The target is a type II toxin-antitoxin system death-on-curing family toxin from Lacticaseibacillus.

Target sequence: MKYLSAASIIAINVRIQQRFGTTPSIRDAEALDYIVKSASQEVFGRVLYPEIEQLATFYLIKVTKKHVFNDANKRTALQSAVMFLDRNEYELKVDHQIRVAKQVVRIAQINGEPDSLRRETEMLVRESIIKL

Starting nanobody sequence: EVQLVESGGGLVQAGGSLRLSCVASGIDLDGRVLAWYRQPPGNERDWVATIDPKNTSYADSVKGRFTVSRDNAKNTLYLQMNSLEPEDTATYYCWDALKDIWGQGTLVTVSS

This is the structural model for those sequences.
Amino acid sequence: MKYLSAASIIAINVRIQQRFGTTPSIRDAEALDYIVKSASQEVFGRVLYPEIEQLATFYLIKVTKKHVFNDANKRTALQSAVMFLDRNEYELKVDHQIRVAKQVVRIAQINGEPDSLRRETEMLVRESIIKL
Amino acid sequence: EVQLVESGGGLVQAGGSLRLSCVASGIDLDGRVLAWYRQPPGNERDWVATIDPKNTSYADSVKGRFTVSRDNAKNTLYLQMNSLEPEDTATYYCWDALKDIWGQGTLVTVSS
């Protein structure tokens, strides 16, 4: 499993903001550091997110909800998941990109991180990826 | 061509101070998101500090001891490191987020 670094996620946000001509600003760099370290965390010798769709879902939810950046958190979460999938020899189906983007909007709108949201998102990711 | 060059590393005793510099060429550091990372021997790169147009942020392990700053006139990023500990021993890298480029690093060794 190849994990994302904090640098990779910041670079994504900065490039999105450059494209739109806005000034990048990081609201909570410590939260991002925690997110990336938690992605590979083990409990009783087991990783918390052993499956590809589980870890992609983790990035989608955490980057969206933890307000790491002052702007573009939803787009950053989506592009981070795409980069993560690509690094692990998966690709997001082209005709599913809008569906996953809509799921990120839904993640942002729902209060908290209920198990049903996580399971729903994992199911969508599983349907939306192909092995390269 | 774009380059970042770190300097100012060396051997220092615990409790000492060092100031690292990162000189940029081919890019203007004004308005950029920049960071310092460090790689302890045999370990992965760890985040140290970030500076953007509005804010600075620090890893918990360095808060109160390290200060990141930039001098736009000299096109240089700095890391002031005070109260150094043996655990701060690492190769220190500067990083530009927009170009996703790293310097070659400068070694800091803190002896007990």

All structures here are computed, and every effect on binding is predicted from the modelled interface rather than measured.

## Variant 1: positions 52 and 98

The binder takes two mutations, aspartate 52 to glutamine and leucine 98 to phenylalanine (numbering is sequential along each chain). Asp52, in CDR2, rests on target Ser25 and hydrogen bonds to the backbone of target Ile26. Leu98, in CDR3, lies against target Val14, Arg15 and Gln18, with a backbone hydrogen bond to Arg15.

The pair is expected to reduce affinity sharply, so the starting sequence remains the working design. No reliable binding pose emerges. Either larger side chain could crowd its site.

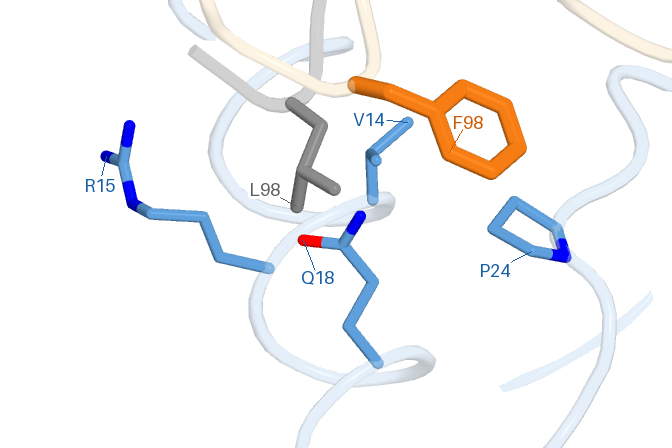
Leucine 98 to phenylalanine, with the old side chain gray, the new one orange, and target Val14, Arg15, Gln18 and Pro24 blue. Dashes in these pictures mark polar contacts in a single prediction; a bond that most other predictions lack is treated as absent in the text.

## Variant 2: position 28

Binder aspartate 28 changes to threonine, at a CDR1 position with no lasting target contact. Predicted affinity is about the same, and the mutation is not kept. Threonine does not engage the target either, which probably explains why losing the charge matters little.

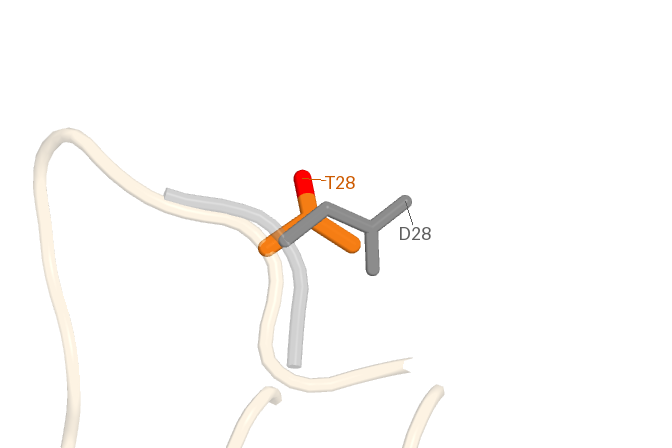
Aspartate 28 to threonine in the binder, with no target residue near enough to draw.

## Variant 3: position 98

Binder leucine 98, which lies along target Val14, Arg15 and Gln18, changes to tyrosine. This is expected to reduce affinity, and leucine stays.

Tyr98 touches and hydrogen bonds to target Gln18 but gives up Val14 and Arg15. The long ring seems to sit poorly on this helix, trading nonpolar contact with the valine for a polar bond that does not make up the loss.

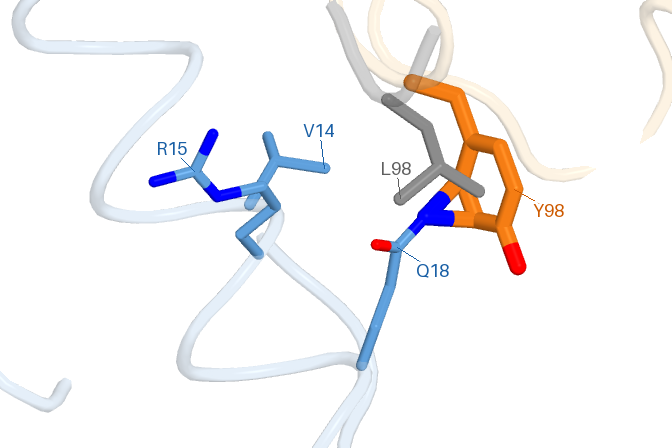
Leucine 98 to tyrosine beside target Val14, Arg15 and Gln18.

## Variant 4: positions 50 and 95

The binder mutations are threonine 50 to valine in CDR2 and tryptophan 95 to leucine in CDR3. Thr50 only grazes target Ile26, while Trp95 covers target Ala7 and Ile10.

A large drop in affinity is predicted, and both are discarded. The nanobody has no well-defined position on the target. Leucine may be too small to cover the nonpolar patch under the indole ring, though the valine could also contribute.

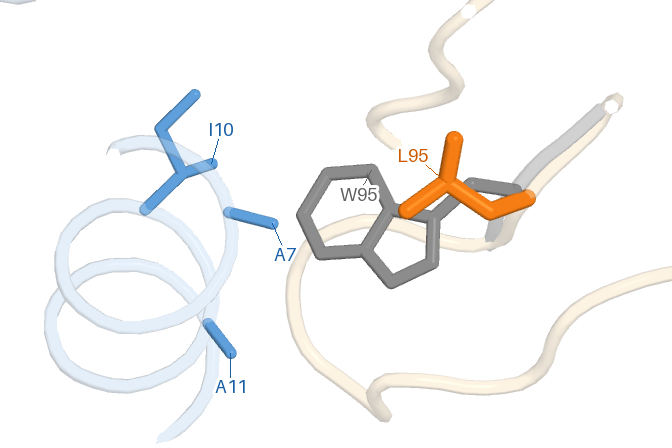
Tryptophan 95 to leucine, overlaid on the working design's pose, with target Ala7, Ile10 and Ala11.

## Variant 5: position 52

Binder aspartate 52, the partner of target Ser25 and the Ile26 backbone, changes to serine. This single mutation is expected to reduce affinity greatly and is not retained.

The complex is too uncertain to assign new contacts. Serine is shorter and uncharged, so aspartate's reach or its ability to accept strong hydrogen bonds probably helps secure this target loop.

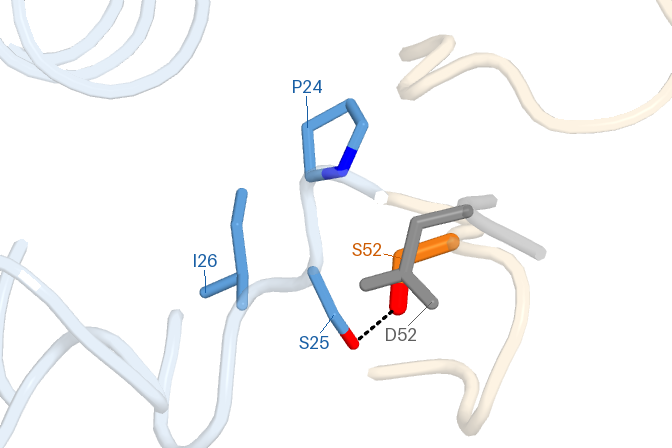
Aspartate 52 to serine next to target Pro24, Ser25 and Ile26.

## Variant 6: positions 53 and 95

This variant combines proline 53 to leucine with tryptophan 95 to leucine. Binder Pro53, in CDR2, sits against target Thr23, and binder Trp95 against target Ala7 and Ile10.

Predicted affinity falls steeply, leaving the working design unchanged. No dependable pose is found. Both variants carrying Leu95 fare alike, which casts suspicion on losing the tryptophan, but removing proline could also loosen CDR2.

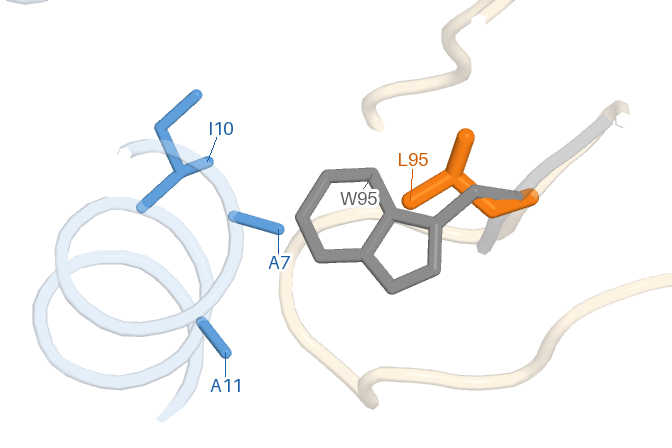
Tryptophan 95 to leucine near target Ala7, Ile10 and Ala11, superimposed on the working design's pose.

## Variant 7: positions 50 and 98

Binder threonine 50 changes to glycine and leucine 98 to asparagine. The threonine brushes target Ile26, and the leucine meets target Val14, Arg15 and Gln18.

Together they are expected to reduce affinity severely, and neither is adopted. The binding arrangement is unresolved. Glycine may make the start of CDR2 too flexible, and asparagine offers less nonpolar surface, but this variant cannot separate the two effects.

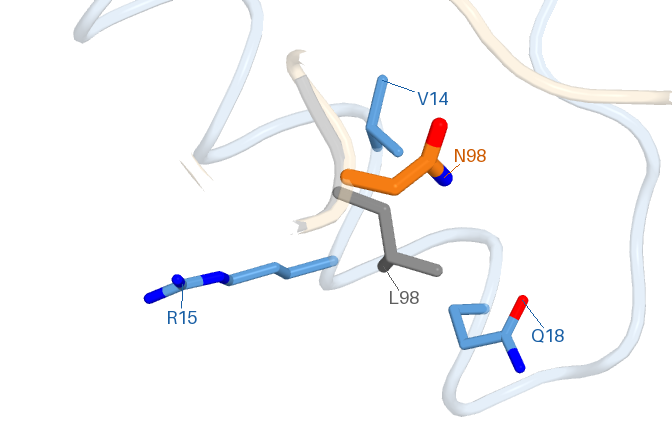
Leucine 98 to asparagine, placed on the working design's pose, with target Val14, Arg15 and Gln18.

## Variant 8: positions 57 and 98

The binder mutations are serine 57 to asparagine and leucine 98 to histidine. Ser57, in CDR2, just reaches target Ala29, while Leu98 contacts target Val14, Arg15 and Gln18. The pair is expected to enhance affinity, and this variant becomes the working design.

Asn57 hydrogen bonds to the target Ile26 backbone and rests on Ala29. His98 keeps contact with target Val14 while hydrogen bonding to Gln18, a combination tyrosine does not achieve. Elsewhere, binder Thr50 settles against target Ile26, binder Lys54 meets target Ser25, and binder Asp52 gains a hydrogen bond to that serine. A closer fit along the target loop plausibly helps, although neither mutation can be credited alone.

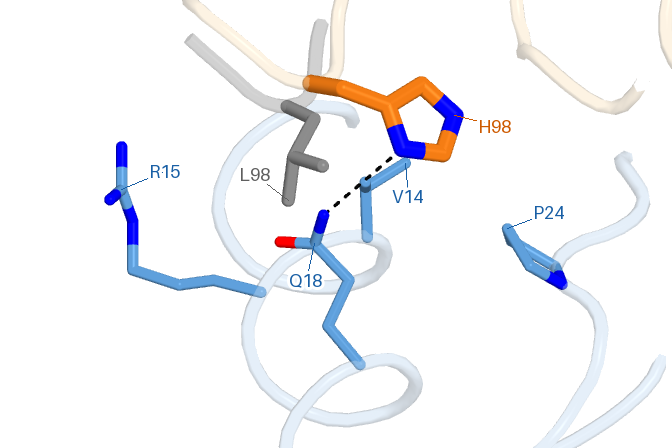
Leucine 98 to histidine among target Val14, Arg15, Gln18 and Pro24.

## Variant 9: positions 33 and 53

Binder valine 33 changes to glutamate and proline 53 to threonine. Val33, in CDR1, touches target Val14 and Pro24, and Pro53 touches target Thr23.

Much weaker binding is predicted, so the variant is dropped. It has no trustworthy pose. Placing a charge between two nonpolar residues is likely costly, and the loss of proline's rigidity may add to that.

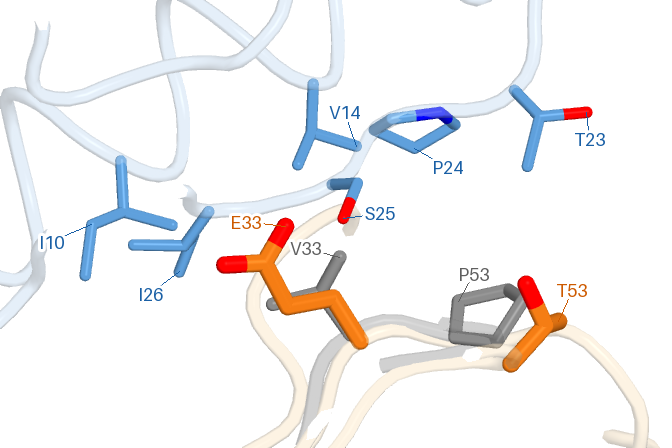
Valine 33 to glutamate and proline 53 to threonine, overlaid on the working design's pose, with target Val14, Thr23 and Pro24.

## Variant 10: positions 52 and 55

Here the mutations are aspartate 52 to alanine and asparagine 55 to valine, both in the binder's CDR2. Each original residue hydrogen bonds to target Ser25 and the Ile26 backbone.

The combination is expected to reduce affinity markedly and is set aside. No clear docking arrangement remains. Neither new side chain can form hydrogen bonds, which probably leaves the target loop's polar groups without partners.

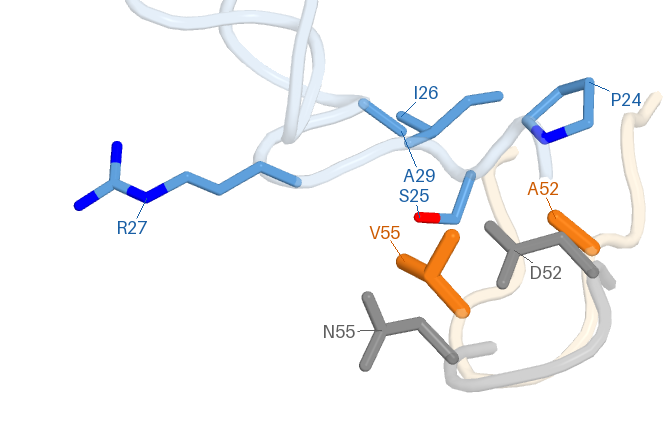
Aspartate 52 to alanine and asparagine 55 to valine, facing target Ser25, Ile26 and Arg27.

## Variant 11: positions 52 and 53

Binder aspartate 52 changes to valine and proline 53 to asparagine. The aspartate bonds to target Ser25 and Ile26, and the proline leans on target Thr23.

Expected affinity is far lower, and the working design stands. The nanobody's placement is uncertain. Valine cannot reproduce the carboxylate's hydrogen bonds, a likely cause given the other results at position 52, though Asn53 may share the blame.

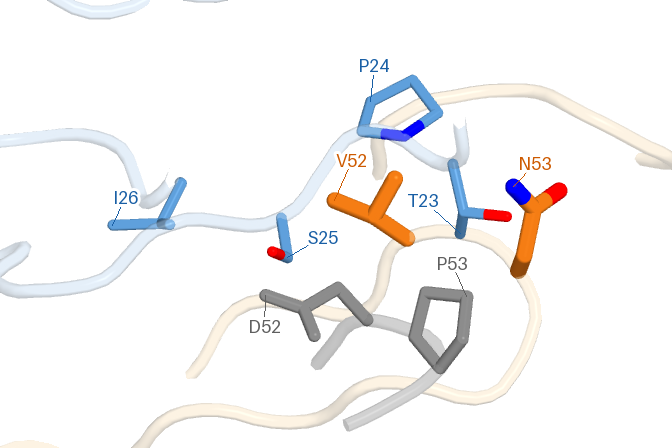
Aspartate 52 to valine and proline 53 to asparagine beside target Thr23, Pro24, Ser25 and Ile26.

## Variant 12: positions 50 and 57

The binder receives threonine 50 to asparagine and asparagine 57 to proline. Thr50 now rests on target Ile26, while Asn57 bonds to that residue's backbone and touches target Ala29.

These mutations are expected to reduce affinity heavily and are not carried forward. New contacts cannot be read with confidence. Proline removes a hydrogen-bonding side chain and constrains the backbone, while Asn50 puts an amide beside a hydrophobic residue, and either could be responsible.

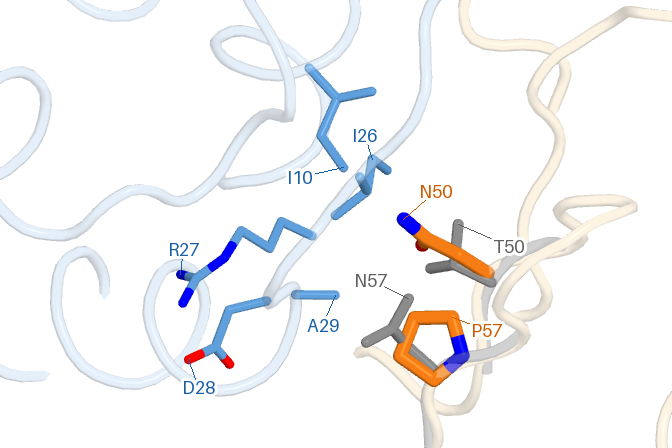
Asparagine 57 to proline and threonine 50 to asparagine, laid onto the working design's pose, with target Ile10, Ile26 and Ala29.

## Variant 13: positions 52 and 57

Binder aspartate 52 changes to serine and asparagine 57 to aspartate. Both original residues bond to the target Ile26 backbone, with Asp52 also holding target Ser25 and Asn57 touching target Ala29. Predicted affinity declines, so the variant is not kept.

Ser52 retains the Ile26 bond but loses Ser25. Asp57 still touches target Ala29 and bonds to its backbone instead of Ile26, but its charge sits near target Asp28. Binder Asp46 likewise approaches target Asp33. Binder Val33, Thr50 and Lys54 lose packing contacts, although Asn55 and His98 gain contacts with target Arg27 and Pro24, respectively. Repulsion and looser packing probably outweigh those gains.

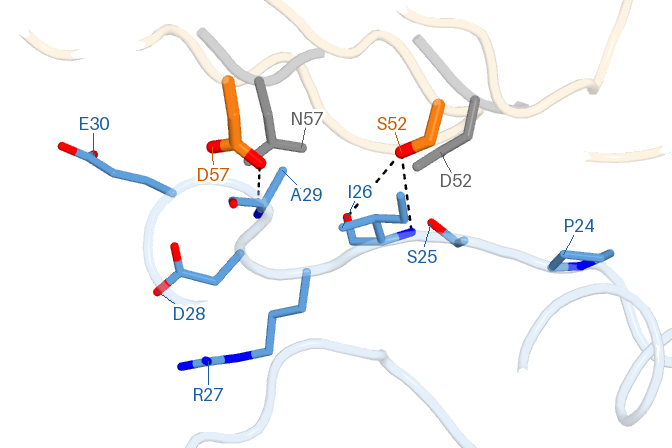
Asparagine 57 to aspartate and aspartate 52 to serine along target Ser25, Ile26, Asp28 and Ala29.

## Variant 14: positions 50 and 55

This variant pairs threonine 50 to isoleucine with asparagine 55 to aspartate. Binder Thr50 contacts target Ile26, and binder Asn55 hydrogen bonds to target Ser25 and the Ile26 backbone.

A large loss of affinity is expected, and both are rejected. No convincing complex forms. Aspartate lacks asparagine's side-chain hydrogen-bond donor, which the loop may need, but a poor fit of the branched isoleucine is also possible.

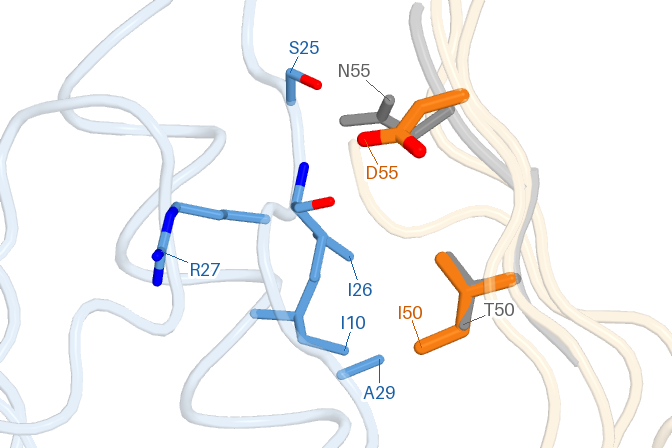
Asparagine 55 to aspartate and threonine 50 to isoleucine, overlaid on the working design's pose, with target Ile10, Ser25 and Ile26.

## Variant 15: positions 28 and 58

Binder aspartate 28 changes to threonine and tyrosine 58, in CDR2, to isoleucine. Neither original residue contacts the target consistently. The pair is expected to enhance affinity, and both enter the working design.

Thr28 stays out of contact, and Ile58 only skims target Glu30. That glutamate gains packing from binder Asp60 and loses its salt bridge to binder Lys63. The earlier neutral result for Thr28 points tentatively to Ile58, but the contacts do not clearly explain the gain.

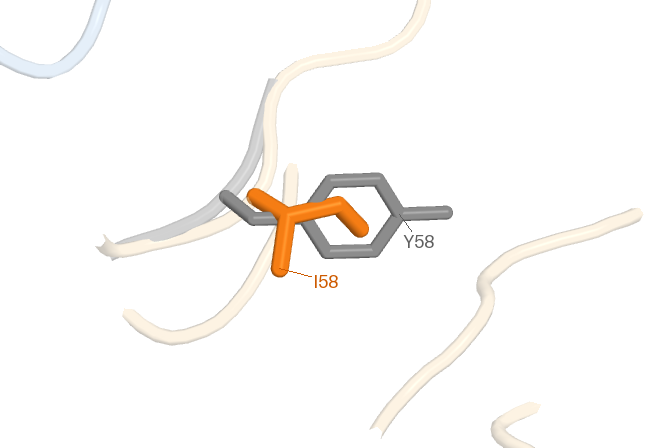
Tyrosine 58 to isoleucine in the binder, with no target residue within drawing range.

## Variant 16: position 50

Binder threonine 50, which lies against target Ile26, changes to tyrosine. Affinity is predicted to rise, making this the new working design.

Tyr50 contacts target Ile10, Ile26 and Ala29, and binder Lys54 now also reaches target Thr23. The aromatic ring appears to fill a nonpolar space between the target's helices and loop that threonine only borders.

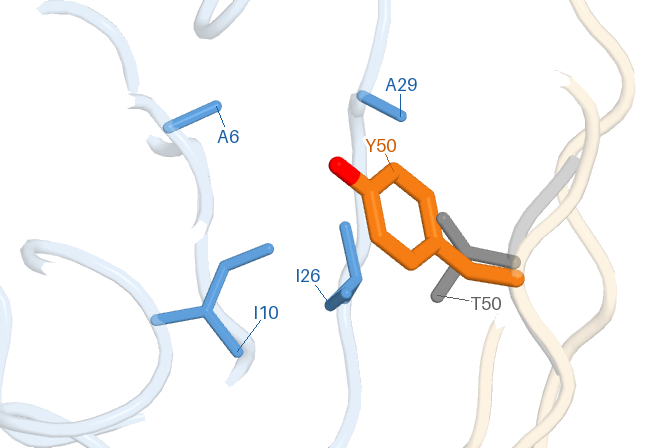
Threonine 50 to tyrosine with target Ala6, Ile10, Ile26 and Ala29.

## Variant 17: positions 30 and 98

The binder mutations are aspartate 30 to serine and histidine 98 to asparagine. Asp30, in CDR1, has no stable target partner, while His98 touches target Val14 and bonds to Gln18. Expected affinity is essentially unchanged, and the working design stays as it is.

Ser30 remains off the interface. Asn98 keeps the Val14 contact without the Gln18 bond, suggesting that this bond is dispensable. It also hints that Gly50 is the larger problem in variant 7, although the surrounding sequence differs.

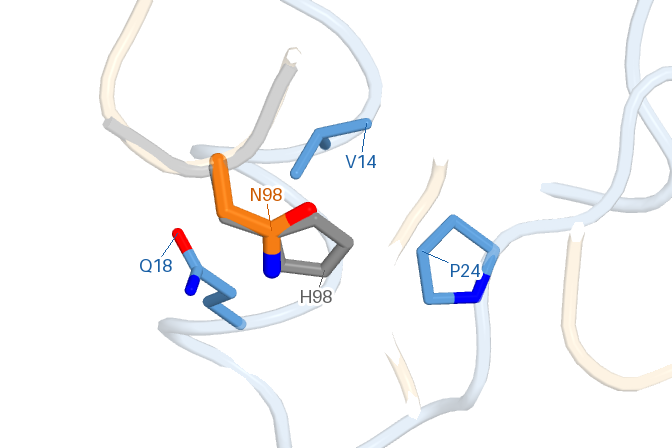
Histidine 98 to asparagine near target Val14, Gln18 and Pro24.

## Variant 18: position 50

Binder tyrosine 50, nestled against target Ile10, Ile26 and Ala29, changes to tryptophan. The mutation is expected to reduce affinity sharply, so tyrosine is retained.

Trp50 keeps those partners and adds target Leu32. However, binder Trp47 loses target Glu30, binder Lys54 loses target Thr23, and binder Asn55 loses its bond to the target Ile26 backbone. The bulkier ring probably props the surfaces apart at its neighbours' expense.

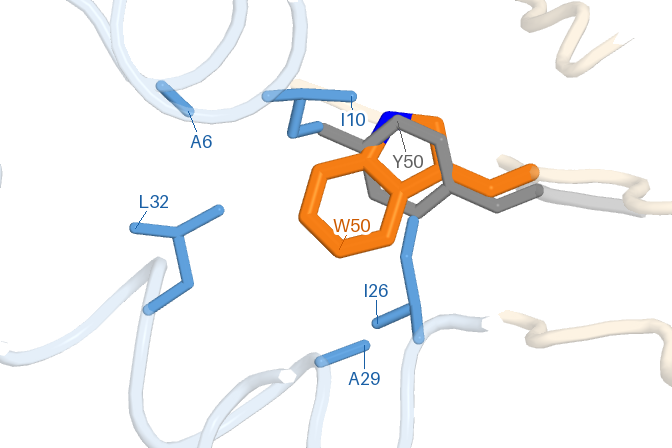
Tyrosine 50 to tryptophan with target Ala6, Ile10, Ile26, Ala29 and Leu32.

## Final design

The best design is variant 16, with predicted affinity far above that of the start. It carries aspartate 28 to threonine, threonine 50 to tyrosine, serine 57 to asparagine, tyrosine 58 to isoleucine and leucine 98 to histidine.

Final sequence: EVQLVESGGGLVQAGGSLRLSCVASGITLDGRVLAWYRQPPGNERDWVAYIDPKNTNIADSVKGRFTVSRDNAKNTLYLQMNSLEPEDTATYYCWDAHKDIWGQGTLVTVSS

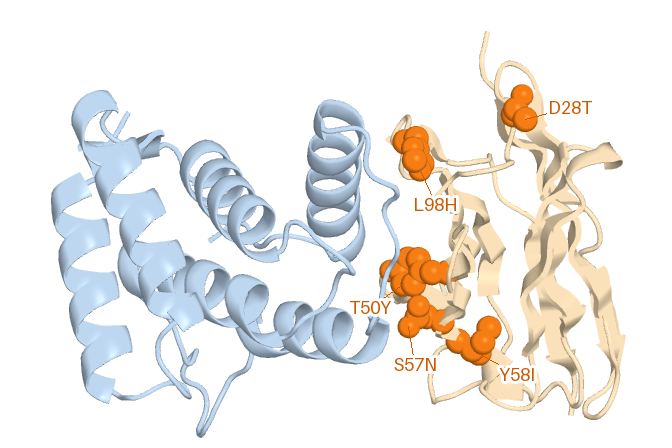
The final complex, with the target pale blue, the binder pale orange, and side chains that differ from the start as orange spheres.

## What the predictions favor

The predictions favor a CDR2 that hydrogen bonds to the target loop at Ser25 and Ile26, using binder Asp52, Asn55 and Asn57. The evidence is firmest for Asp52, the only one of these mutated alone.

Beside this polar network, they favor nonpolar cover: binder Tyr50 on target Ile10, Ile26 and Ala29, Trp95 on target Ala7 and Ile10, Val33 on target Val14 and Pro24, and Pro53 on target Thr23. Support for the last three comes only from paired mutations. Framework Trp47 also lies on target Ala29, Glu30 and Asp33, but is never varied. At binder position 98, a moderately sized side chain that stays on target Val14, such as histidine or asparagine, appears sufficient.

The changes to avoid are tryptophan at binder position 50, tyrosine at 98, and removal of CDR2's hydrogen-bonding groups. New negative charges at binder positions 33, 55 and 57 also look unfavorable, though none is tested alone. An added contact seems to help only when the neighbouring packing and hydrogen bonds survive it.